Mutating a nanobody against a Synechococcus STAS domain-containing protein

The starting design is a 119-residue nanobody that rests its CDRs and part of its framework against a largely helical patch of a STAS domain-containing protein from an unclassified Synechococcus.

Target sequence: MSSVHVLSPTGILNGESGEALEEQIRTALESTTSPLLVDCSALTFMDSSGFGHLVVALKLARQQQRDLFLCGLSAQLLMVLQLTGTDKVFRMFESRQDCEDSLAATS

Starting nanobody: QVKLEESGGGLVQAGRSLRLSCAASEHLLSFDKMGWFRQAPGKERESVAVISRDGGSTSYADSVKGRFTISRDNAKKTLYLQMNSLKPEDTAVYYCAALSLSSSMKISWGQGTQVTVSS

Here is the predicted structure of the unmutated complex.
């Protein structure tokens, strides 16, 4: 059994793709009880609208007492999260495997 | 184009203090967030301290909490980092960073200033 439900956005996270990701997360929250992981390793860029959708997704998960994690952030994207303080509200892993290993250790 | 220029680095003995300055070419209110990052040789750049536009919200890396203080002076267009009780592990190039949350979310960086802490 997979211990995490993975979503893997690609390319640019903007208003359109951010809205799509947010909807995928809504659907996943209704269809599984697993923690959610957004694997950002294929993201090349993120604008303010895409960032906003990611934050909304975190709020949606928290409202349902569900976990939403990130992994695979580029150094540039990680520094944006650090400057905005959102690195302190997202739980992040270096990779999908690190996330899965961490969750297996606590089950 | 935003220009950020750091100053105040140097060689200092462990336990001593330094104050870094970052002069900006534009009003600091142009940025939603400003902060200090550092990069030691062979390591990735890491966040040190971040401050909000109005100065009311600050955040620090765990390794510097209680020793470093970030502040800003909007009239002088200057961001500061007061570094007290310096340790050899604080040795790094320190960079000033500014972020606007408008459309691109690009970080503006200074050129860096070297801080070296000898034991």
């Amino acid at each position: 059994m997979s211990s995490v439900h993975v979503l893997s956005p690609t390319g640019i996270l903007n208003g359109e793709s951010g809205e799509a990701l947010e909807e995928q997360i809504r659907t996943a929250l209704e269809s599984t009880t697993s923690p959610l992981l957004v694997d950002c390793s294929a993201l090349t860029f993120m604008d303010s609208s895409g960032f906003g959708h990611l934050v909304v997704a975190l709020k949606l998960a928290r409202q349902q007492q569900r976990d939403l994690f990130l992994c695979g952030l580029s150094a540039q994207l990680l520094m944006v999260l650090q400057l905005t303080g959102t690195d302190k509200v997202f739980r992040m892993f270096e990779s999908r495997q690190d996330c899965e290993d961490s969750l297996a250790a606590t089950s | 184009q935003v220009k950020l220029e750091e100053s105040g680095g140097g060689l200092v003995q462990a336990g001593r203090s330094l104050r870094l300055s970052c002069a900006a070419s534009e009003h600091l209110l142009s940025f939603d967030k400003m902060g200090w990052f550092r990069q030691a040789p062979g390591k990735e750049r890491e966040s040190v301290a971040v401050i909000s536009r109005d100065g009311g919200s600050t955040s620090y890396a765990d390794s510097v909490k209680g020793r470093f203080t970030i502040s800003r002076d909007n009239a002088k267009k200057t961001l500061y980092l007061q570094m007290n009780s310096l340790k050899p592990e604080d040795t790094a190039v320190y960079y000033c960073a500014a972020l606007s949350l408008s459309s691109s979310m690009k970080i503006s960086w200074g050129q860096g200033t070297q801080v070296t802490v000898s034991s």

Numbering runs sequentially along each chain, not by an antibody scheme. Binder residues K33, F37, V50, A97, L99 and I107 surround target L83, while binder F37, R45, I107 and W109 meet target M79. In CDR3, M105 lies against target D47, S48 and F51. Every structure and outcome here is a model's prediction, and none comes from an experiment.

Problem 1. With the starting design as the reference, what do K33Y, V50T and S104N do?

Solution. The design ranks higher and becomes the reference. In CDR1, Y33 touches target L83 and T84 as lysine did, and in CDR2, T50 keeps valine's contact with L83. Binder N104 grazes target D47 where serine grazed F45 and M46, and binder L99 gains target V80. An uncharged ring may suit the target's leucine better than lysine does, though this round cannot divide the credit.

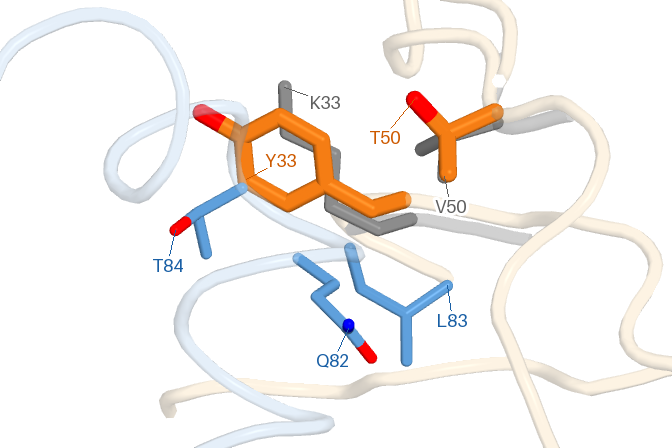
K33Y and V50T beside target Q82, L83 and T84, with old side chains gray, new ones orange and target residues blue. The close-ups each come from a single predicted structure, whose polar contacts are dashed; the text counts only contacts that most of the models share.

Problem 2. How does the binder fare with L99G and N104L in CDR3?

Solution. It ranks far lower, and the model cannot place it reliably. Binder L99 covered target V80 and L83, whereas N104 was peripheral. Glycine probably leaves a gap against those nonpolar side chains.

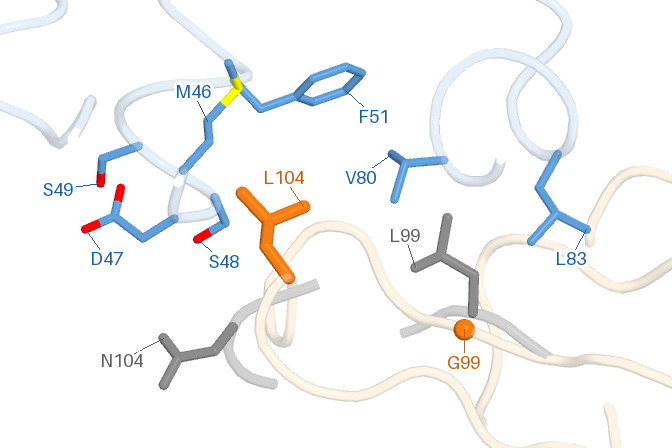
L99G and N104L overlaid on the reference pose, near target D47, S48, V80 and L83.

Problem 3. What follows from S30N in CDR1 and G56R in CDR2?

Solution. The ranking is essentially unchanged, so the reference stays. Neither position touches the target consistently, before or after mutation, which likely explains the indifference.

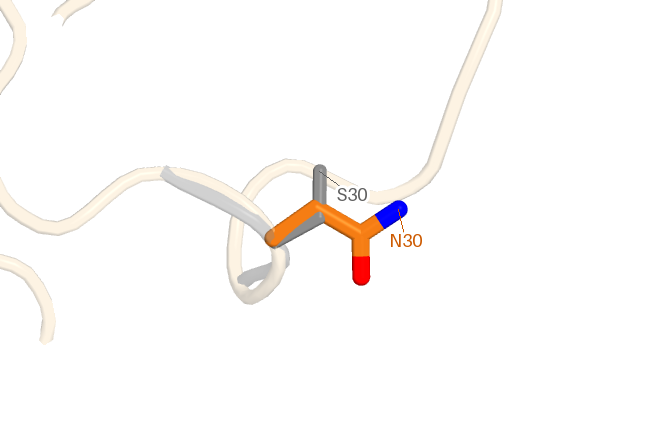
S30N, with no target residue near enough to draw.

Problem 4. Where do Y33N and S59V leave the design?

Solution. By the model, it is less likely to bind. Binder N33 still touches target L83 and hydrogen-bonds to its backbone, but gives up T84. Binder V59 leans on target K88, which serine only brushed. Elsewhere, binder Y60 loses its backbone hydrogen bond to K88, and binder M105 loses target M46. The new contacts apparently do not repay these losses.

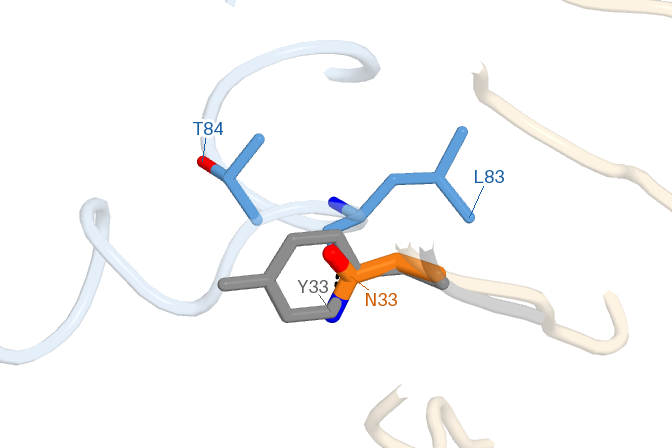
Y33N beside target L83 and T84.

Problem 5. What happens when CDR3 takes L101Q and M105W?

Solution. This variant ranks higher and is the new reference. Binder Q101 hydrogen-bonds to target S48, as the leucine's backbone did. Binder W105 retains methionine's contacts with target D47, S48, F51 and V80, and trades M46 for T84. The broad indole may fill this site better, and glutamine may suit its polar neighbor, but the effects are not separated.

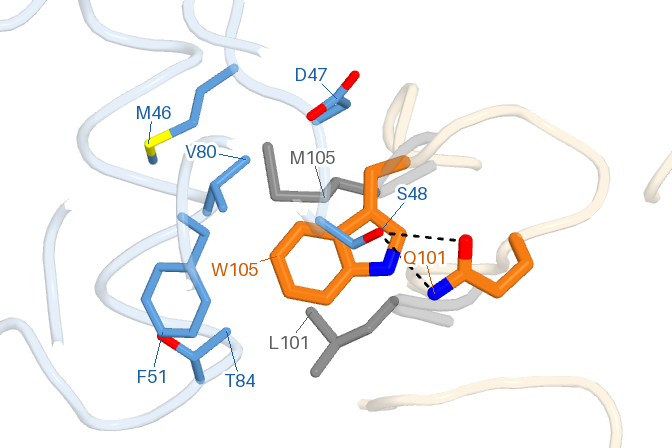
M105W and L101Q among target M46, D47, S48, F51, V80 and T84.

Problem 6. How do Y33K and K106D compare with the reference?

Solution. They rank lower. Binder K33 still reaches target L83 and T84, while D106 keeps the contact with target F45 and adds a hydrogen bond to Q76. The contacts alone do not explain the drop, although a preference for tyrosine over lysine would agree with round 1.

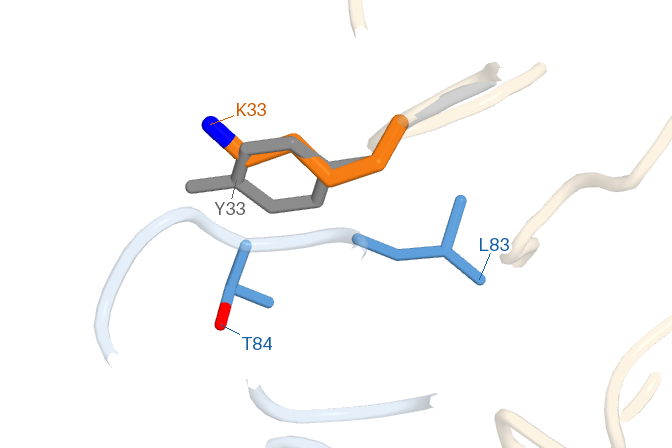
Y33K next to target L83 and T84.

Problem 7. What is the effect of T50G with I107H?

Solution. Binding becomes far less likely in the model, which finds no dependable pose. Binder T50 touched target L83, and I107 spanned target M79, V80 and L83. Removing one side chain and making the other more polar plausibly spoils the hydrophobic fit.

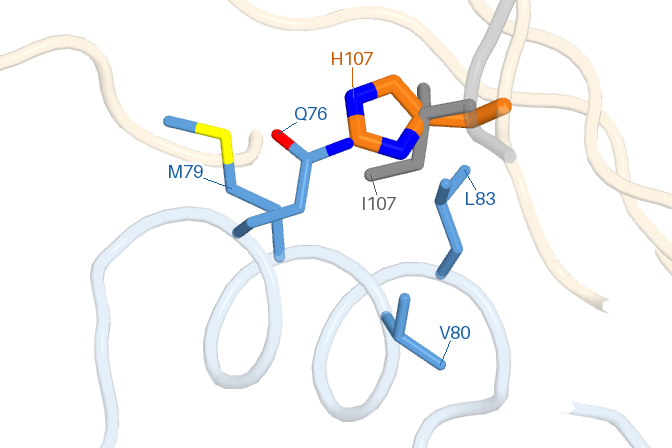
I107H overlaid on the reference pose, with target Q76, M79, V80 and L83.

Problem 8. How does the model judge S59N and K106R?

Solution. It finds the design more likely to bind, and both mutations enter the reference. Binder N59 settles against target K88, which serine scarcely reached, and R106 lies on target F45 as lysine did. Asparagine's extra reach could help, as could arginine's flat, charged end near an aromatic ring.

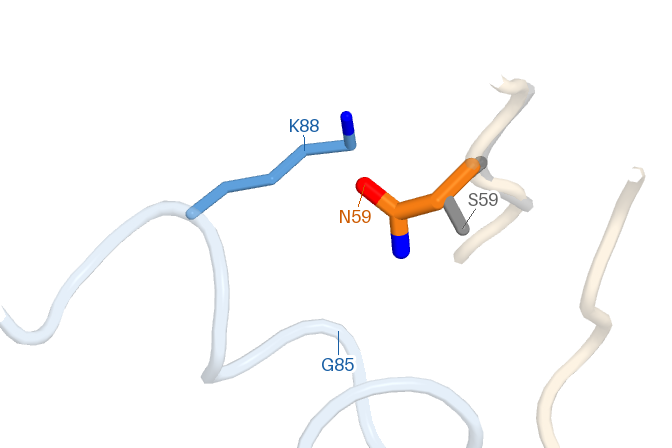
S59N beside target G85 and K88.

Problem 9. What comes of Y33F and R106K?

Solution. The design ranks far lower. Its pose shifts, with binder position 33 losing steady contact with target L83 and T84, and position 106 with target F45. Lysine at 106 served in earlier references, so suspicion falls on the missing tyrosine hydroxyl, though no hydrogen bond from it to the target is seen.

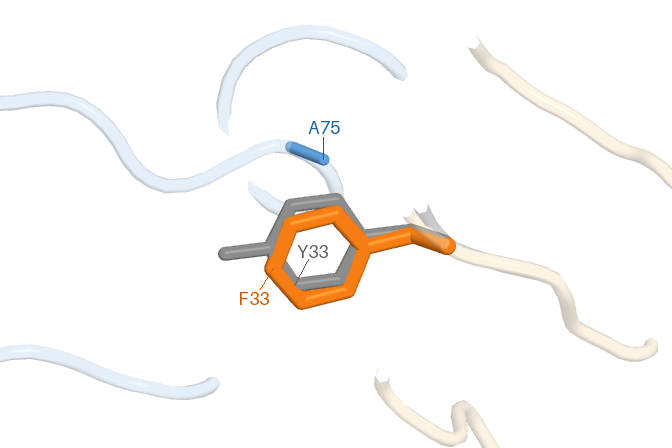
Y33F near target A75, with the earlier binder overlaid on the variant's pose.

Problem 10. Where does a variant with Q101K and R106V rank?

Solution. It falls far below the reference, and its placement is uncertain. Binder Q101 had hydrogen-bonded to target S48, and R106 had rested on target F45. Lysine brings a charge to the first site and valine may be too short for the second, so either could be responsible.

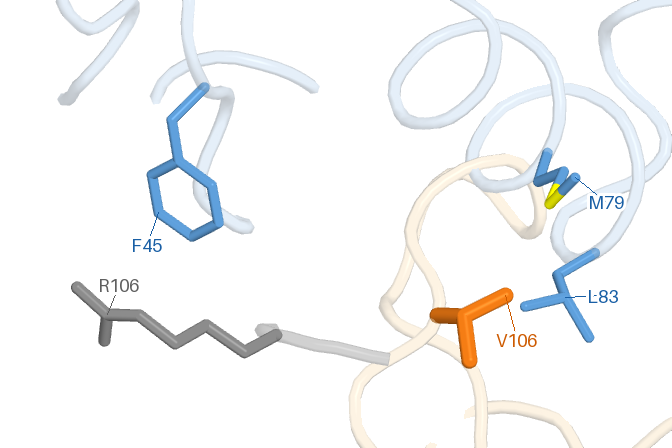
R106V overlaid on the reference pose, with target F45, M79 and L83.

Problem 11. What do G35W, N59Y and L99Y do together?

Solution. They make predicted binding much less likely, leaving no trustworthy pose. Binder G35 had skimmed target L83, L99 had met target V80 and L83, and N59 had met target K88. Large rings at 35 and 99 probably crowd the space that L83 occupies.

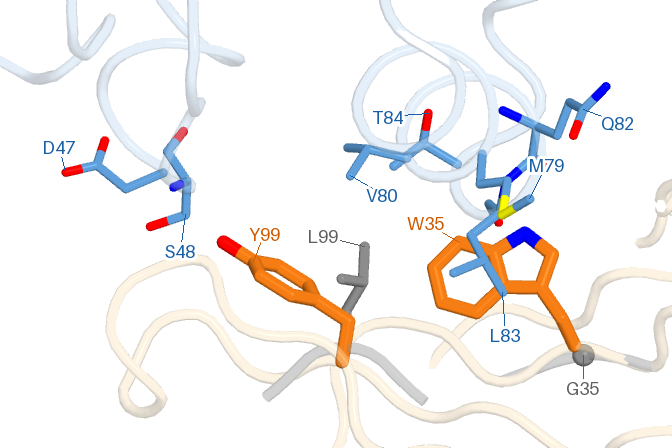
L99Y and G35W overlaid on the reference pose, near target M79, V80, L83 and T84.

Problem 12. How does the design respond to N59E and Q101Y?

Solution. Its rank drops steeply. Despite their opposite charges, binder E59 only grazes target K88, where asparagine sat closely. Binder Y101 touches target S48 without glutamine's hydrogen bond. Binder N104 gains packing with target D47 and a hydrogen bond to S48, and binder W105 gains a backbone hydrogen bond to target Q76. Given these gains, the contacts explain the size of the drop poorly.

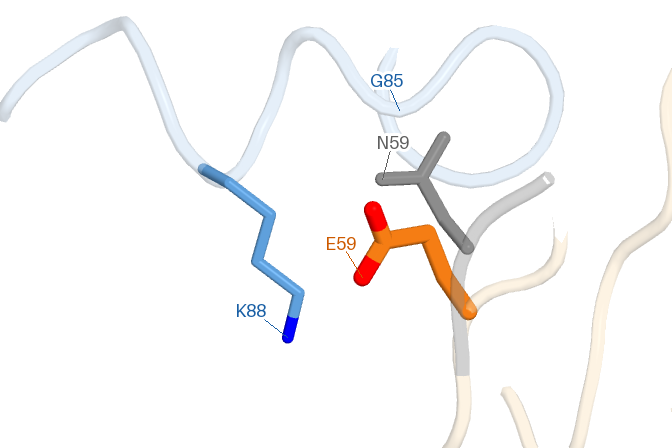
N59E beside target G85 and K88.

Problem 13. What results from pairing Y33F with L99I?

Solution. The pair ranks far lower. Binder F33 keeps target L83 but loses T84. Binder I99 merely brushes target V80, where leucine covered both V80 and L83, and binder A97 also loses L83. Even conservative mutations seem able to loosen this fit, perhaps because isoleucine branches closer to the backbone.

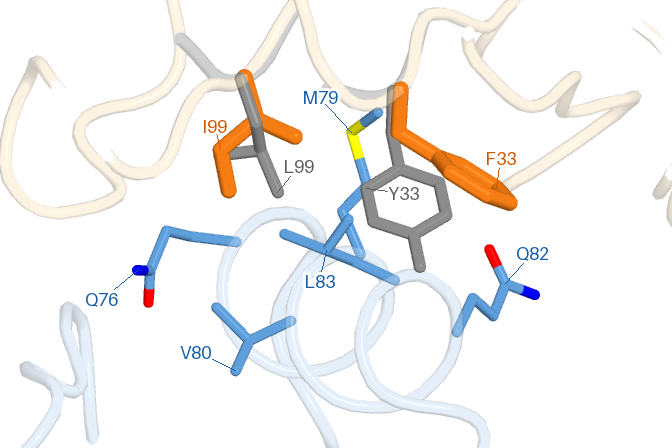
Y33F and L99I near target M79, V80 and L83, with the earlier binder overlaid on the variant's pose.

Problem 14. What if Y33F comes with G35F and L99R?

Solution. The model rates binding far less likely and settles on no clear pose. All three binder positions bordered target L83. Arginine would bring a charge to a nonpolar site, and F35 would add bulk, so Y33F need not be the cause.

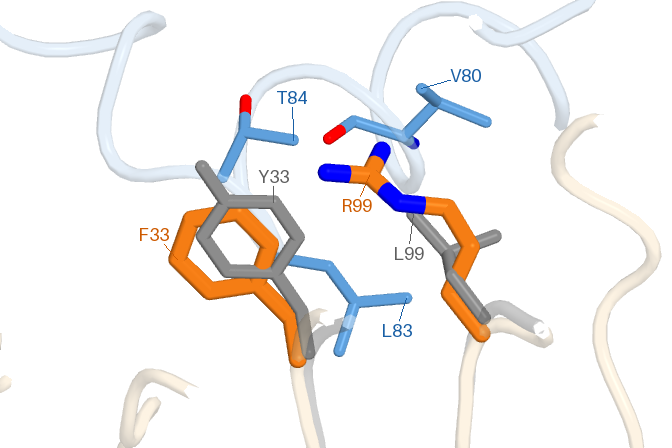
L99R and Y33F overlaid on the reference pose, with target V80, L83 and T84.

Problem 15. How do T50Y and W105F affect the ranking?

Solution. They lower it greatly, and the predicted arrangement is unreliable. Tyrosine may be too large for threonine's place beside target L83, while phenylalanine may cover less of the target surface that tryptophan spanned, including F51, V80 and T84.

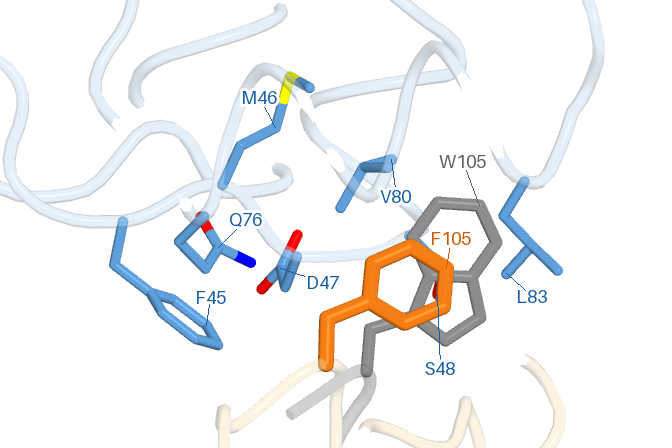
W105F among target F45, M46, D47, S48 and V80.

Problem 16. What is predicted for Y33W and A97K?

Solution. The variant ranks far lower, with no convincing pose. Binder Y33 and A97 both touched target L83, and Y33 also met target T84. A long, charged lysine likely fits badly in alanine's small space, and tryptophan may add crowding.

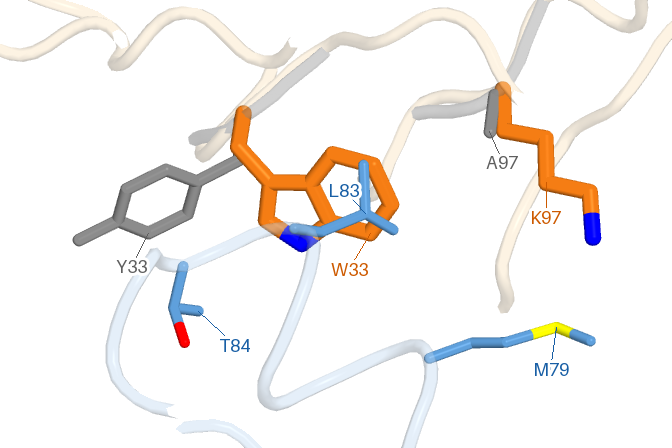
Y33W and A97K overlaid on the reference pose, with target M79, L83 and T84.

The best design is the reference from round 8, carrying K33Y, V50T, S59N, L101Q, S104N, M105W and K106R. It ranks far above the start, and the model is confident of its interface.

Final sequence: QVKLEESGGGLVQAGRSLRLSCAASEHLLSFDYMGWFRQAPGKERESVATISRDGGSTNYADSVKGRFTISRDNAKKTLYLQMNSLKPEDTAVYYCAALSQSSNWRISWGQGTQVTVSS

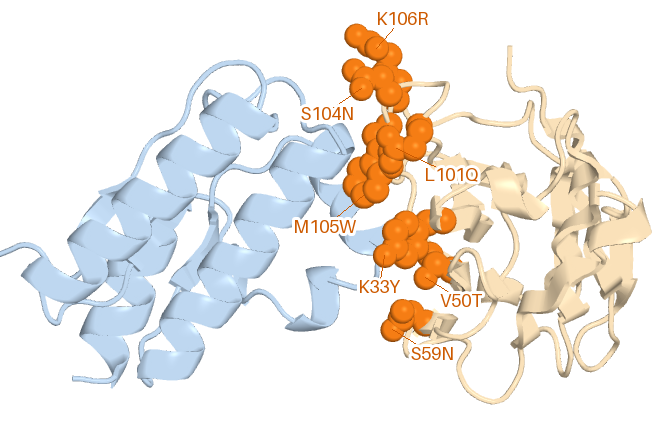
The whole final complex, with the target pale blue, the binder pale orange and side chains that differ from the start as orange spheres.

The predictions favor a snug, uncharged surface around target M79, V80 and L83. On the binder, that means tyrosine at 33, small residues at 35, 50 and 97, leucine at 99 and isoleucine at 107. Framework F37, R45, S47 and W109 support this surface at target M79 and Q82, but are never varied.

Around that core, the favored binder has a broad tryptophan at 105 reaching target F51 and T84, neutral amides at 101 for target S48 and at 59 for target K88, and arginine at 106 against target F45. Because the mutations come in groups, each preference is an inference. The predictions argue against replacing binder Y33, and against putting gaps, charges or extra bulk around target L83, even where a variant offers new hydrogen bonds.